The starting design is an antibody Fv that sits against a helical face of a cation-binding protein from a Magnetococcales bacterium. All structures and binding effects here are inferred by computation, not observed.

Target sequence: MEKKIIPIVSELLKVQHSEILRDLIKLREQLNRPFSLKCLQKVRELLKVLDQRVLLHLTQEDQLLYPGLLTDRHPEIRKTASLFTKEMGGLGFEFSEYIHRWQSEQELIGHWDAFVADSHKIADQLLWRIDREENELFPLLEALDLN

Starting design: VH: QVQLQQSDAELVKPGASVKISCKASGYLVILFPIHWAKQKPEQGLEWIGYIVLYDGLTKYNEKFKGKATLTADKSSSTAYMQLNSLTSEDSAVYFCKRYGFDHWGQGTTLTVSS VL: DIQMTQSPASLSVSVGETVTITCRASENIGKFLAWYQQKQGKSPQLLVYAASSLADGVPSRFSGSGSGTQYSLKINSLQSEDFGSYYCQHFSWRGLTFGGGTRLEIK

This is the structural model for those sequences.
Amino acid sequence: MEKKIIPIVSELLKVQHSEILRDLIKLREQLNRPFSLKCLQKVRELLKVLDQRVLLHLTQEDQLLYPGLLTDRHPEIRKTASLFTKEMGGLGFEFSEYIHRWQSEQELIGHWDAFVADSHKIADQLLWRIDREENELFPLLEALDLN
Amino acid sequence: QVQLQQSDAELVKPGASVKISCKASGYLVILFPIHWAKQKPEQGLEWIGYIVLYDGLTKYNEKFKGKATLTADKSSSTAYMQLNSLTSEDSAVYFCKRYGFDHWGQGTTLTVSS
Amino acid sequence: DIQMTQSPASLSVSVGETVTITCRASENIGKFLAWYQQKQGKSPQLLVYAASSLADGVPSRFSGSGSGTQYSLKINSLQSEDFGSYYCQHFSWRGLTFGGGTRLEIK
């Protein structure tokens, strides 16, 4: 049962990676500008979209993909999944904290520099996780599925 | 399986301009920043800037504003760096690098010589 | 702007010795720190990523440690192929920052 789900799940996750990366490009564009009310409005809209996409994506990975991979028959997959869980498994909580703090317009206006700093940190964690999954985990899953 | 292939070494005269290329391959490569770095002989690495191929968004190290111009050809997945008003201080190896811990180009040696 | 201070700038050591190279960041950079080895005329080669994780194919005599603003690369039982230059590197959404490098030479 688990053997047939991995290729389909990785293709879905790759599409979600592309969507999240495009959202992060839009966020980076706004954060490279001086603060303005127009920038604030765009940021608030982006945070709502990013919250929905990232929450779904990390829930699928942390509650479905990684638990399944930790019990995979291939030792290489179990080792990689264990490593990634240890290094990156806290991202869902960190992202939720980031969204919770910055969903308030009053917090954004009053603490814009802190928001920019937090956004850099969360963006780096998302980019790094996507990079590791795309270049280390997914190729491993695809190679072992073929053999 | 990100791969970065840079253009060949250049020998140029002071005052000229040069354009170095970095062809990227790999899934989603156009959505990650492509960085450029300079390394003078027997010296350390300096960050020049990055470009995102998808939309052409750039950011520069202030030291290199006016010296370097980053551009992209999205359809060929190629990043370009143009260096202007060359002097002997611009003689170096220039690397492109994709965001993350790995994925370096092989380097392009630029020699500025009278 | 993040500054990375790497020390020492050079070391002259014998095969078999233990070497420690350090890197200090001007602010907390977390796990976004790598160590690279660079041989003359080559691209940097990844040794350690995420501060302490050893890259595939890198001998176990290499190890990385540290967090926050202080990081170290340790080479136990130095081998002749370990001579060359070493760099710490921080990467972020803002850009890349490199340490000044350490030239490791045979005594």

Binder residues are marked HC (heavy chain) or LC (light chain) and numbered sequentially along each chain; unmarked residues are the target's.

HC Leu28, HC Leu31 and HC Phe32 gather around Leu21, while HC Tyr54 lies against Arg22 and Ile25. HC Arg98 forms a salt bridge with Asp131, and HC Tyr99 hydrogen-bonds to Asp124. LC Trp93 reaches from Leu24 and Arg28 across to His120 and Leu127, and both chains touch Trp128. Each variant is compared with the reference, the best design so far.

Is the variant with isoleucine in place of HC Leu28 and arginine in place of HC Phe101 a stronger predicted binder?

Result: No, it is predicted to bind about as well, so the reference stays. Isoleucine keeps the contacts with Leu21 and Glu134. Arginine gives up the packing on Trp128, but LC Phe91 now meets that ring, which may compensate.

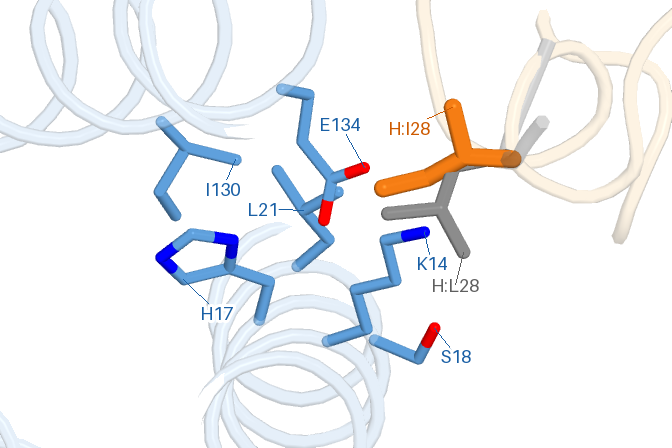
Isoleucine in place of HC Leu28 near Leu21 and Glu134, with the old side chain gray, the new one orange and target residues blue. These views use one predicted model apiece and draw its polar contacts as dashes; a bond that most other predictions lack is treated as absent in the text.

Is the modelled interaction reinforced by phenylalanine in place of HC Leu31 and tryptophan in place of HC Tyr99?

Result: Yes, the model has it greatly reinforced, and this becomes the reference. HC Phe31 keeps Leu21 and trades Ser18 for Arg22 and Ile25. HC Trp99 retains a hydrogen bond to Asp124 and extends its packing from Leu127 to Asp124 and Trp128. Both larger side chains plausibly cover the helices more fully.

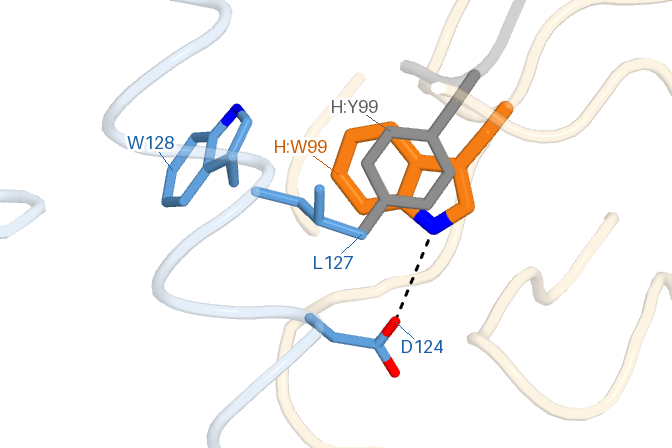
Tryptophan in place of HC Tyr99, with Asp124, Leu127 and Trp128.

Would a variant with tyrosine back in place of HC Trp99 be expected to bind better or worse?

Result: Worse than the reference, by prediction, so tryptophan stays. Tyrosine still hydrogen-bonds to Asp124 but packs only against Leu127. This suggests that tryptophan's advantage lies in its broader ring surface.

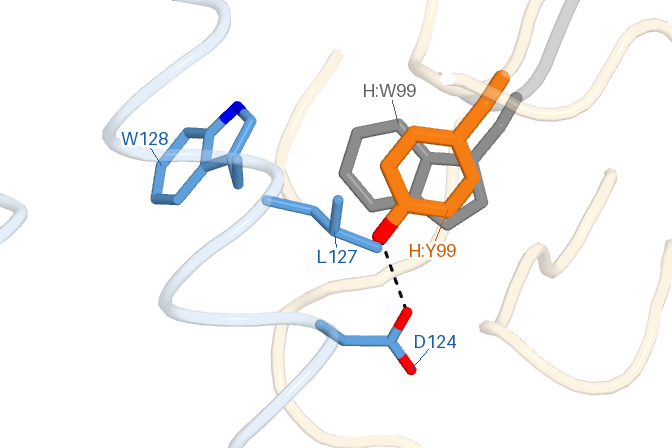
Tyrosine in place of HC Trp99, with Asp124, Leu127 and Trp128.

If we put glycine in place of HC Phe31, tryptophan in place of LC Tyr49 and asparagine in place of LC Ser92, do we lose predicted affinity?

Result: Yes, predicted affinity falls sharply, and the edits are dropped. No reliable pose emerges. Glycine removes the ring that covers Leu21, Arg22 and Ile25, a plausible cost, but the two LC edits, at positions that only graze the target in the reference, may also contribute.

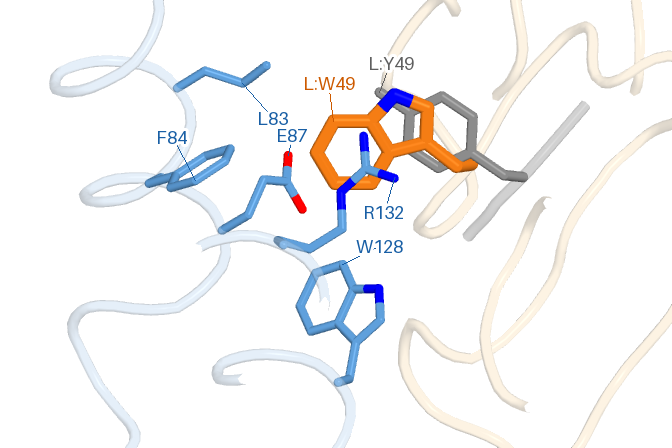
Tryptophan in place of LC Tyr49, near Glu87, Trp128 and Arg132.

Does the modelled variant hold on more tightly with aspartate in place of HC Pro33, tryptophan in place of HC Val52 and glutamine in place of HC Tyr54?

Result: Seemingly not; its predicted grip loosens greatly, and the reference stands. HC Asp33 gains a salt bridge to Arg28, and HC position 52 shifts its packing from Arg28 to Ile25. However, HC positions 31 and 54 both lose Arg22, and HC Phe32 loses Leu21. The lost packing may outweigh the new charge pair.

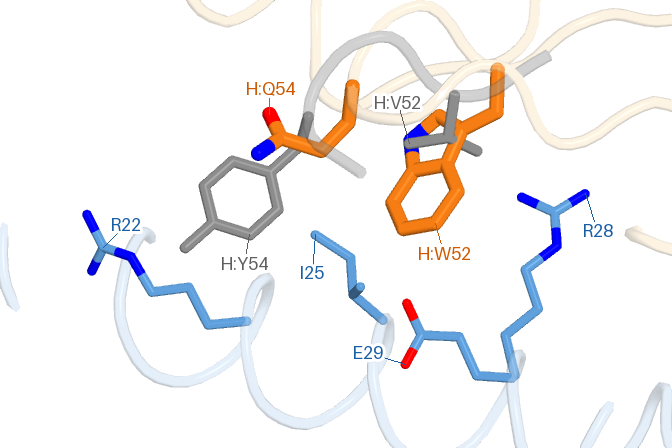
Tryptophan in place of HC Val52 and glutamine in place of HC Tyr54, near Arg22, Ile25 and Arg28.

If the binder carried tryptophan in place of HC Leu28, valine in place of HC Pro33 and glutamine in place of HC Leu57, would its computed binding get stronger?

Result: No, computed binding would weaken greatly instead, so none is kept. In the reference, HC Leu28 touches Leu21 and Glu134, HC Leu57 rests on Arg28, and HC Pro33 only brushes it. The variant cannot be placed with confidence, so contacts cannot identify the cause.

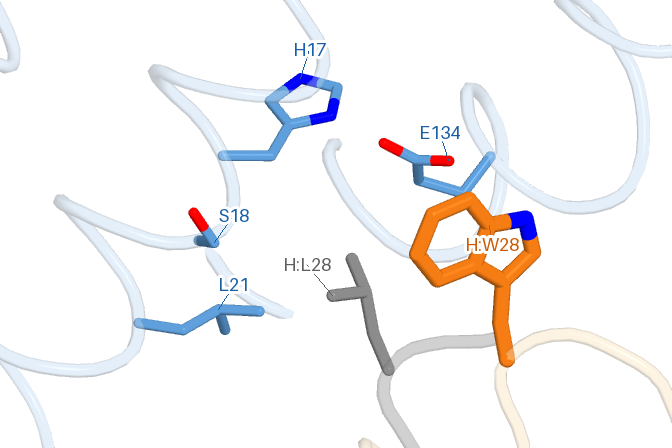
Tryptophan in place of HC Leu28, laid onto the reference pose near His17, Ser18, Leu21 and Glu134.

Is the variant with aspartate in place of LC Trp93 a stronger predicted binder?

Result: No, it is predicted to be far weaker, and tryptophan stays. Aspartate gains a salt bridge to Arg28 and a hydrogen bond to His120, but loses Leu24, Leu27 and Ala123 and brings its negative charge close to Asp124. HC Trp99 also loses its hydrogen bond to Asp124. The site appears to prefer a large nonpolar ring to a small acid.

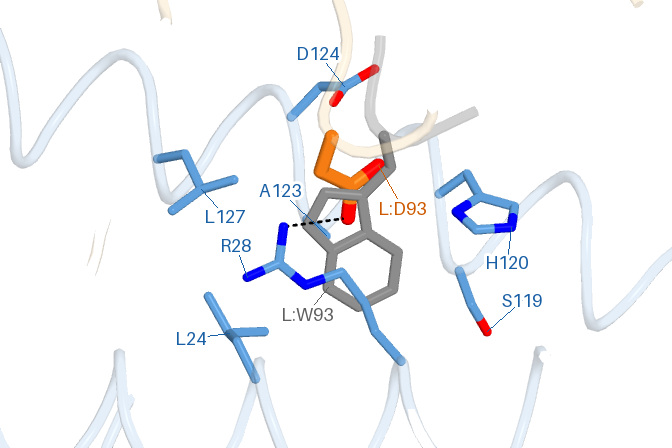
Aspartate in place of LC Trp93, with Leu24, Arg28, His120 and Asp124.

Is the modelled interaction reinforced by phenylalanine in place of HC Tyr54?

Result: No, the model has it undermined, and the edit is dropped. Both rings lie against Arg22 and Ile25, so the contacts do not explain the loss. Only the hydroxyl is removed, hinting that a polar tip suits this spot.

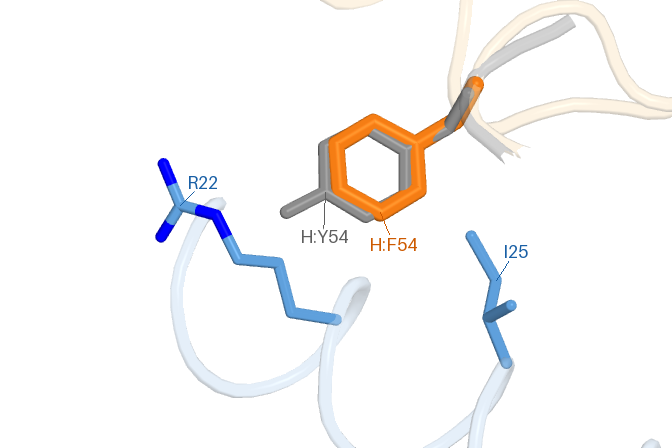
Phenylalanine in place of HC Tyr54, beside Arg22 and Ile25.

Would a variant with tyrosine in place of HC Phe32 be expected to bind better or worse?

Result: Neither; predicted binding is about the same, and the reference stays. The ring keeps Leu21, Leu127 and Asp131 and adds hydrogen bonds to the backbone of the latter two. Those bonds may only repay the cost of taking a hydroxyl out of water.

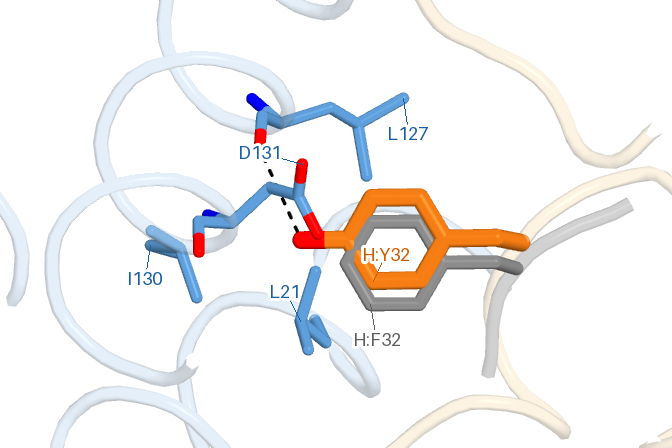
Tyrosine in place of HC Phe32, with Leu21, Leu127 and Asp131.

If we put glutamate in place of HC Tyr54, do we lose predicted affinity?

Result: No, we gain predicted affinity, and this becomes the reference. Glutamate keeps Ile25 and turns the Arg22 contact into a salt bridge, the likely source of the gain. Elsewhere, HC Tyr27 picks up Asp131 and Asn135, while some packing on Arg28 and Trp128 is lost.

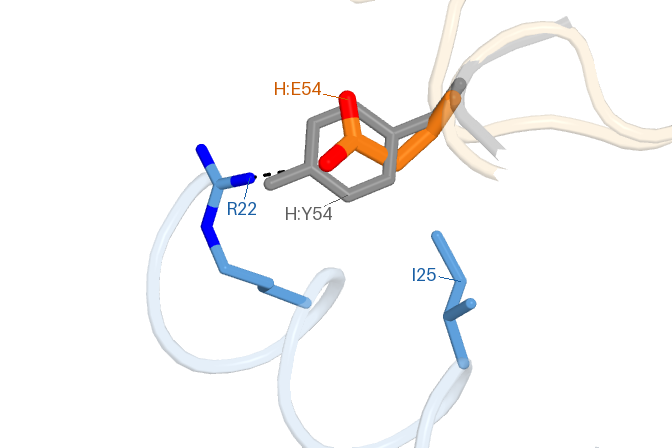
Glutamate in place of HC Tyr54, beside Arg22 and Ile25.

Does the modelled variant hold on more tightly with asparagine in place of HC Phe31, alanine in place of HC Phe101 and arginine in place of LC Tyr49?

Result: Seemingly not; its predicted grip is far looser, and the edits are discarded. HC Asn31 hydrogen-bonds to Ser18 but loses Arg22 and Ile25. The other edits take two rings off Trp128, although LC Arg49 forms a salt bridge with Glu136. The pose shifts, and the new polar contacts apparently fail to replace the aromatic packing.

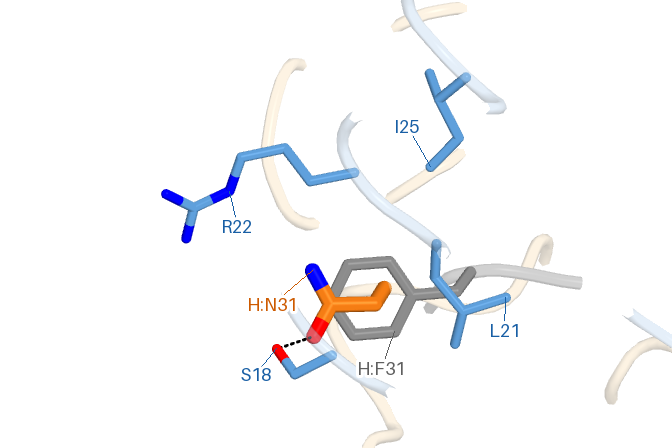
Asparagine in place of HC Phe31, with Ser18, Leu21, Arg22 and Ile25.

If the binder carried isoleucine in place of HC Trp99, would its computed binding get stronger?

Result: No, computed binding would weaken severely, so tryptophan remains. There is no dependable pose to inspect. Isoleucine's side chain cannot hydrogen-bond to Asp124 and is probably too short to span Leu127 and Trp128, so being hydrophobic seems insufficient here.

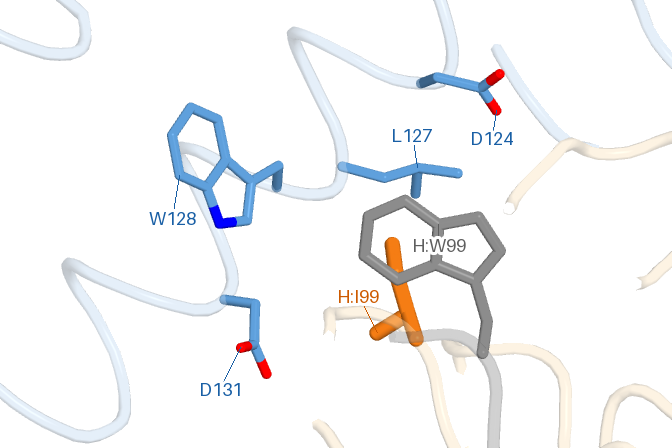
Isoleucine in place of HC Trp99, near Asp124, Leu127 and Trp128.

Is the variant with glutamate in place of LC Arg94 a stronger predicted binder?

Result: No, it is predicted to bind about as well, and the reference is unchanged. Either side chain rests against His120, suggesting that the sign of the charge matters little on its own.

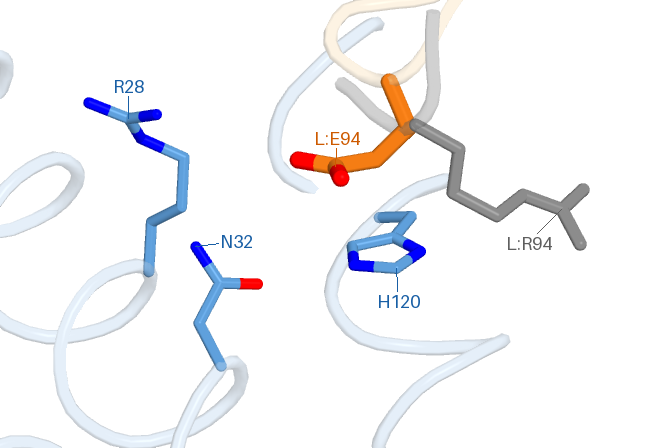
Glutamate in place of LC Arg94, with Arg28, Asn32 and His120.

Is the modelled interaction reinforced by phenylalanine in place of HC Leu28, lysine in place of HC Arg98 and phenylalanine in place of LC Tyr49?

Result: No, the model has it badly undermined, and the reference holds. HC Phe28 adds contacts with Lys14 and His17, and HC Lys98 keeps the salt bridge to Asp131. LC Phe49 comes away from Trp128, and HC Tyr27 loses Asp131 and Asn135. These changes do not clearly explain so large a drop, and no single edit can be blamed.

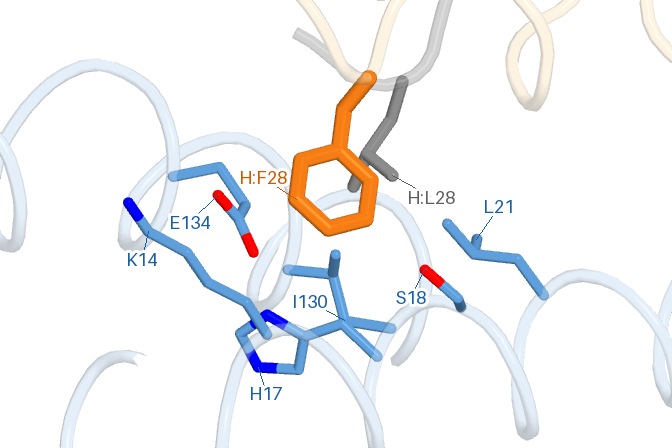
Phenylalanine in place of HC Leu28, near Lys14, His17, Leu21 and Glu134.

Would a variant with leucine in place of LC Phe91, glutamate in place of LC Arg94 and glutamine in place of LC Gly95 be expected to bind better or worse?

Result: Better than the reference, by prediction, and all three edits are kept. LC Glu94 adds a hydrogen bond to His120, while LC positions 91 and 95 have little or no target contact before or after. Neighbouring LC Trp93 gains Ile25 and Leu127. Since the glutamate alone makes little difference, the other edits may help by reshaping the loop.

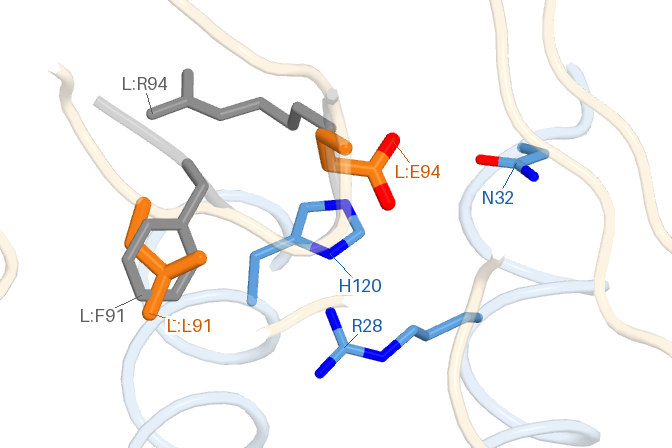
Glutamate in place of LC Arg94 and leucine in place of LC Phe91, with Arg28, Asn32 and His120.

This variant is the best overall, with a confidently modelled interface and far better predicted binding than the start. It carries HC Phe31, HC Glu54, HC Trp99, LC Leu91, LC Glu94 and LC Gln95.

Final design: VH: QVQLQQSDAELVKPGASVKISCKASGYLVIFFPIHWAKQKPEQGLEWIGYIVLEDGLTKYNEKFKGKATLTADKSSSTAYMQLNSLTSEDSAVYFCKRWGFDHWGQGTTLTVSS VL: DIQMTQSPASLSVSVGETVTITCRASENIGKFLAWYQQKQGKSPQLLVYAASSLADGVPSRFSGSGSGTQYSLKINSLQSEDFGSYYCQHLSWEQLTFGGGTRLEIK

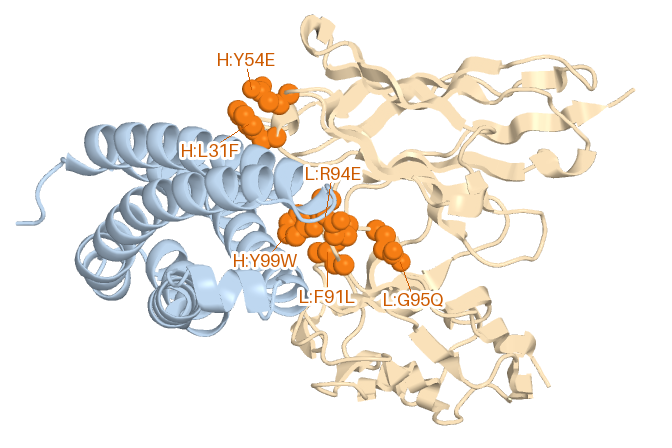
The final complex, with the target pale blue, the binder pale orange and side chains that differ from the start as orange spheres.

What does this target want from a binder?

The predictions favor broad aromatic packing across its helices. The clearest cases are tryptophan at HC 99, against Asp124, Leu127 and Trp128, and tryptophan at LC 93, beside Arg28. Phenylalanine at HC 31, over Leu21, Arg22 and Ile25, also appears favored, though it only ever changes alongside other edits. Around this core, the best design pairs HC Glu54 with Arg22 and keeps HC Arg98 against Asp131. HC 32 accepts phenylalanine or tyrosine, LC 94 accepts either charge, and the edits at LC 91, 94 and 95 are favored as a set.

The predictions argue against a smaller side chain at HC 99, aspartate at LC 93 and phenylalanine at HC 54. More broadly, they disfavor giving up packing on Leu21, Ile25 or Trp128 in exchange for new polar bonds.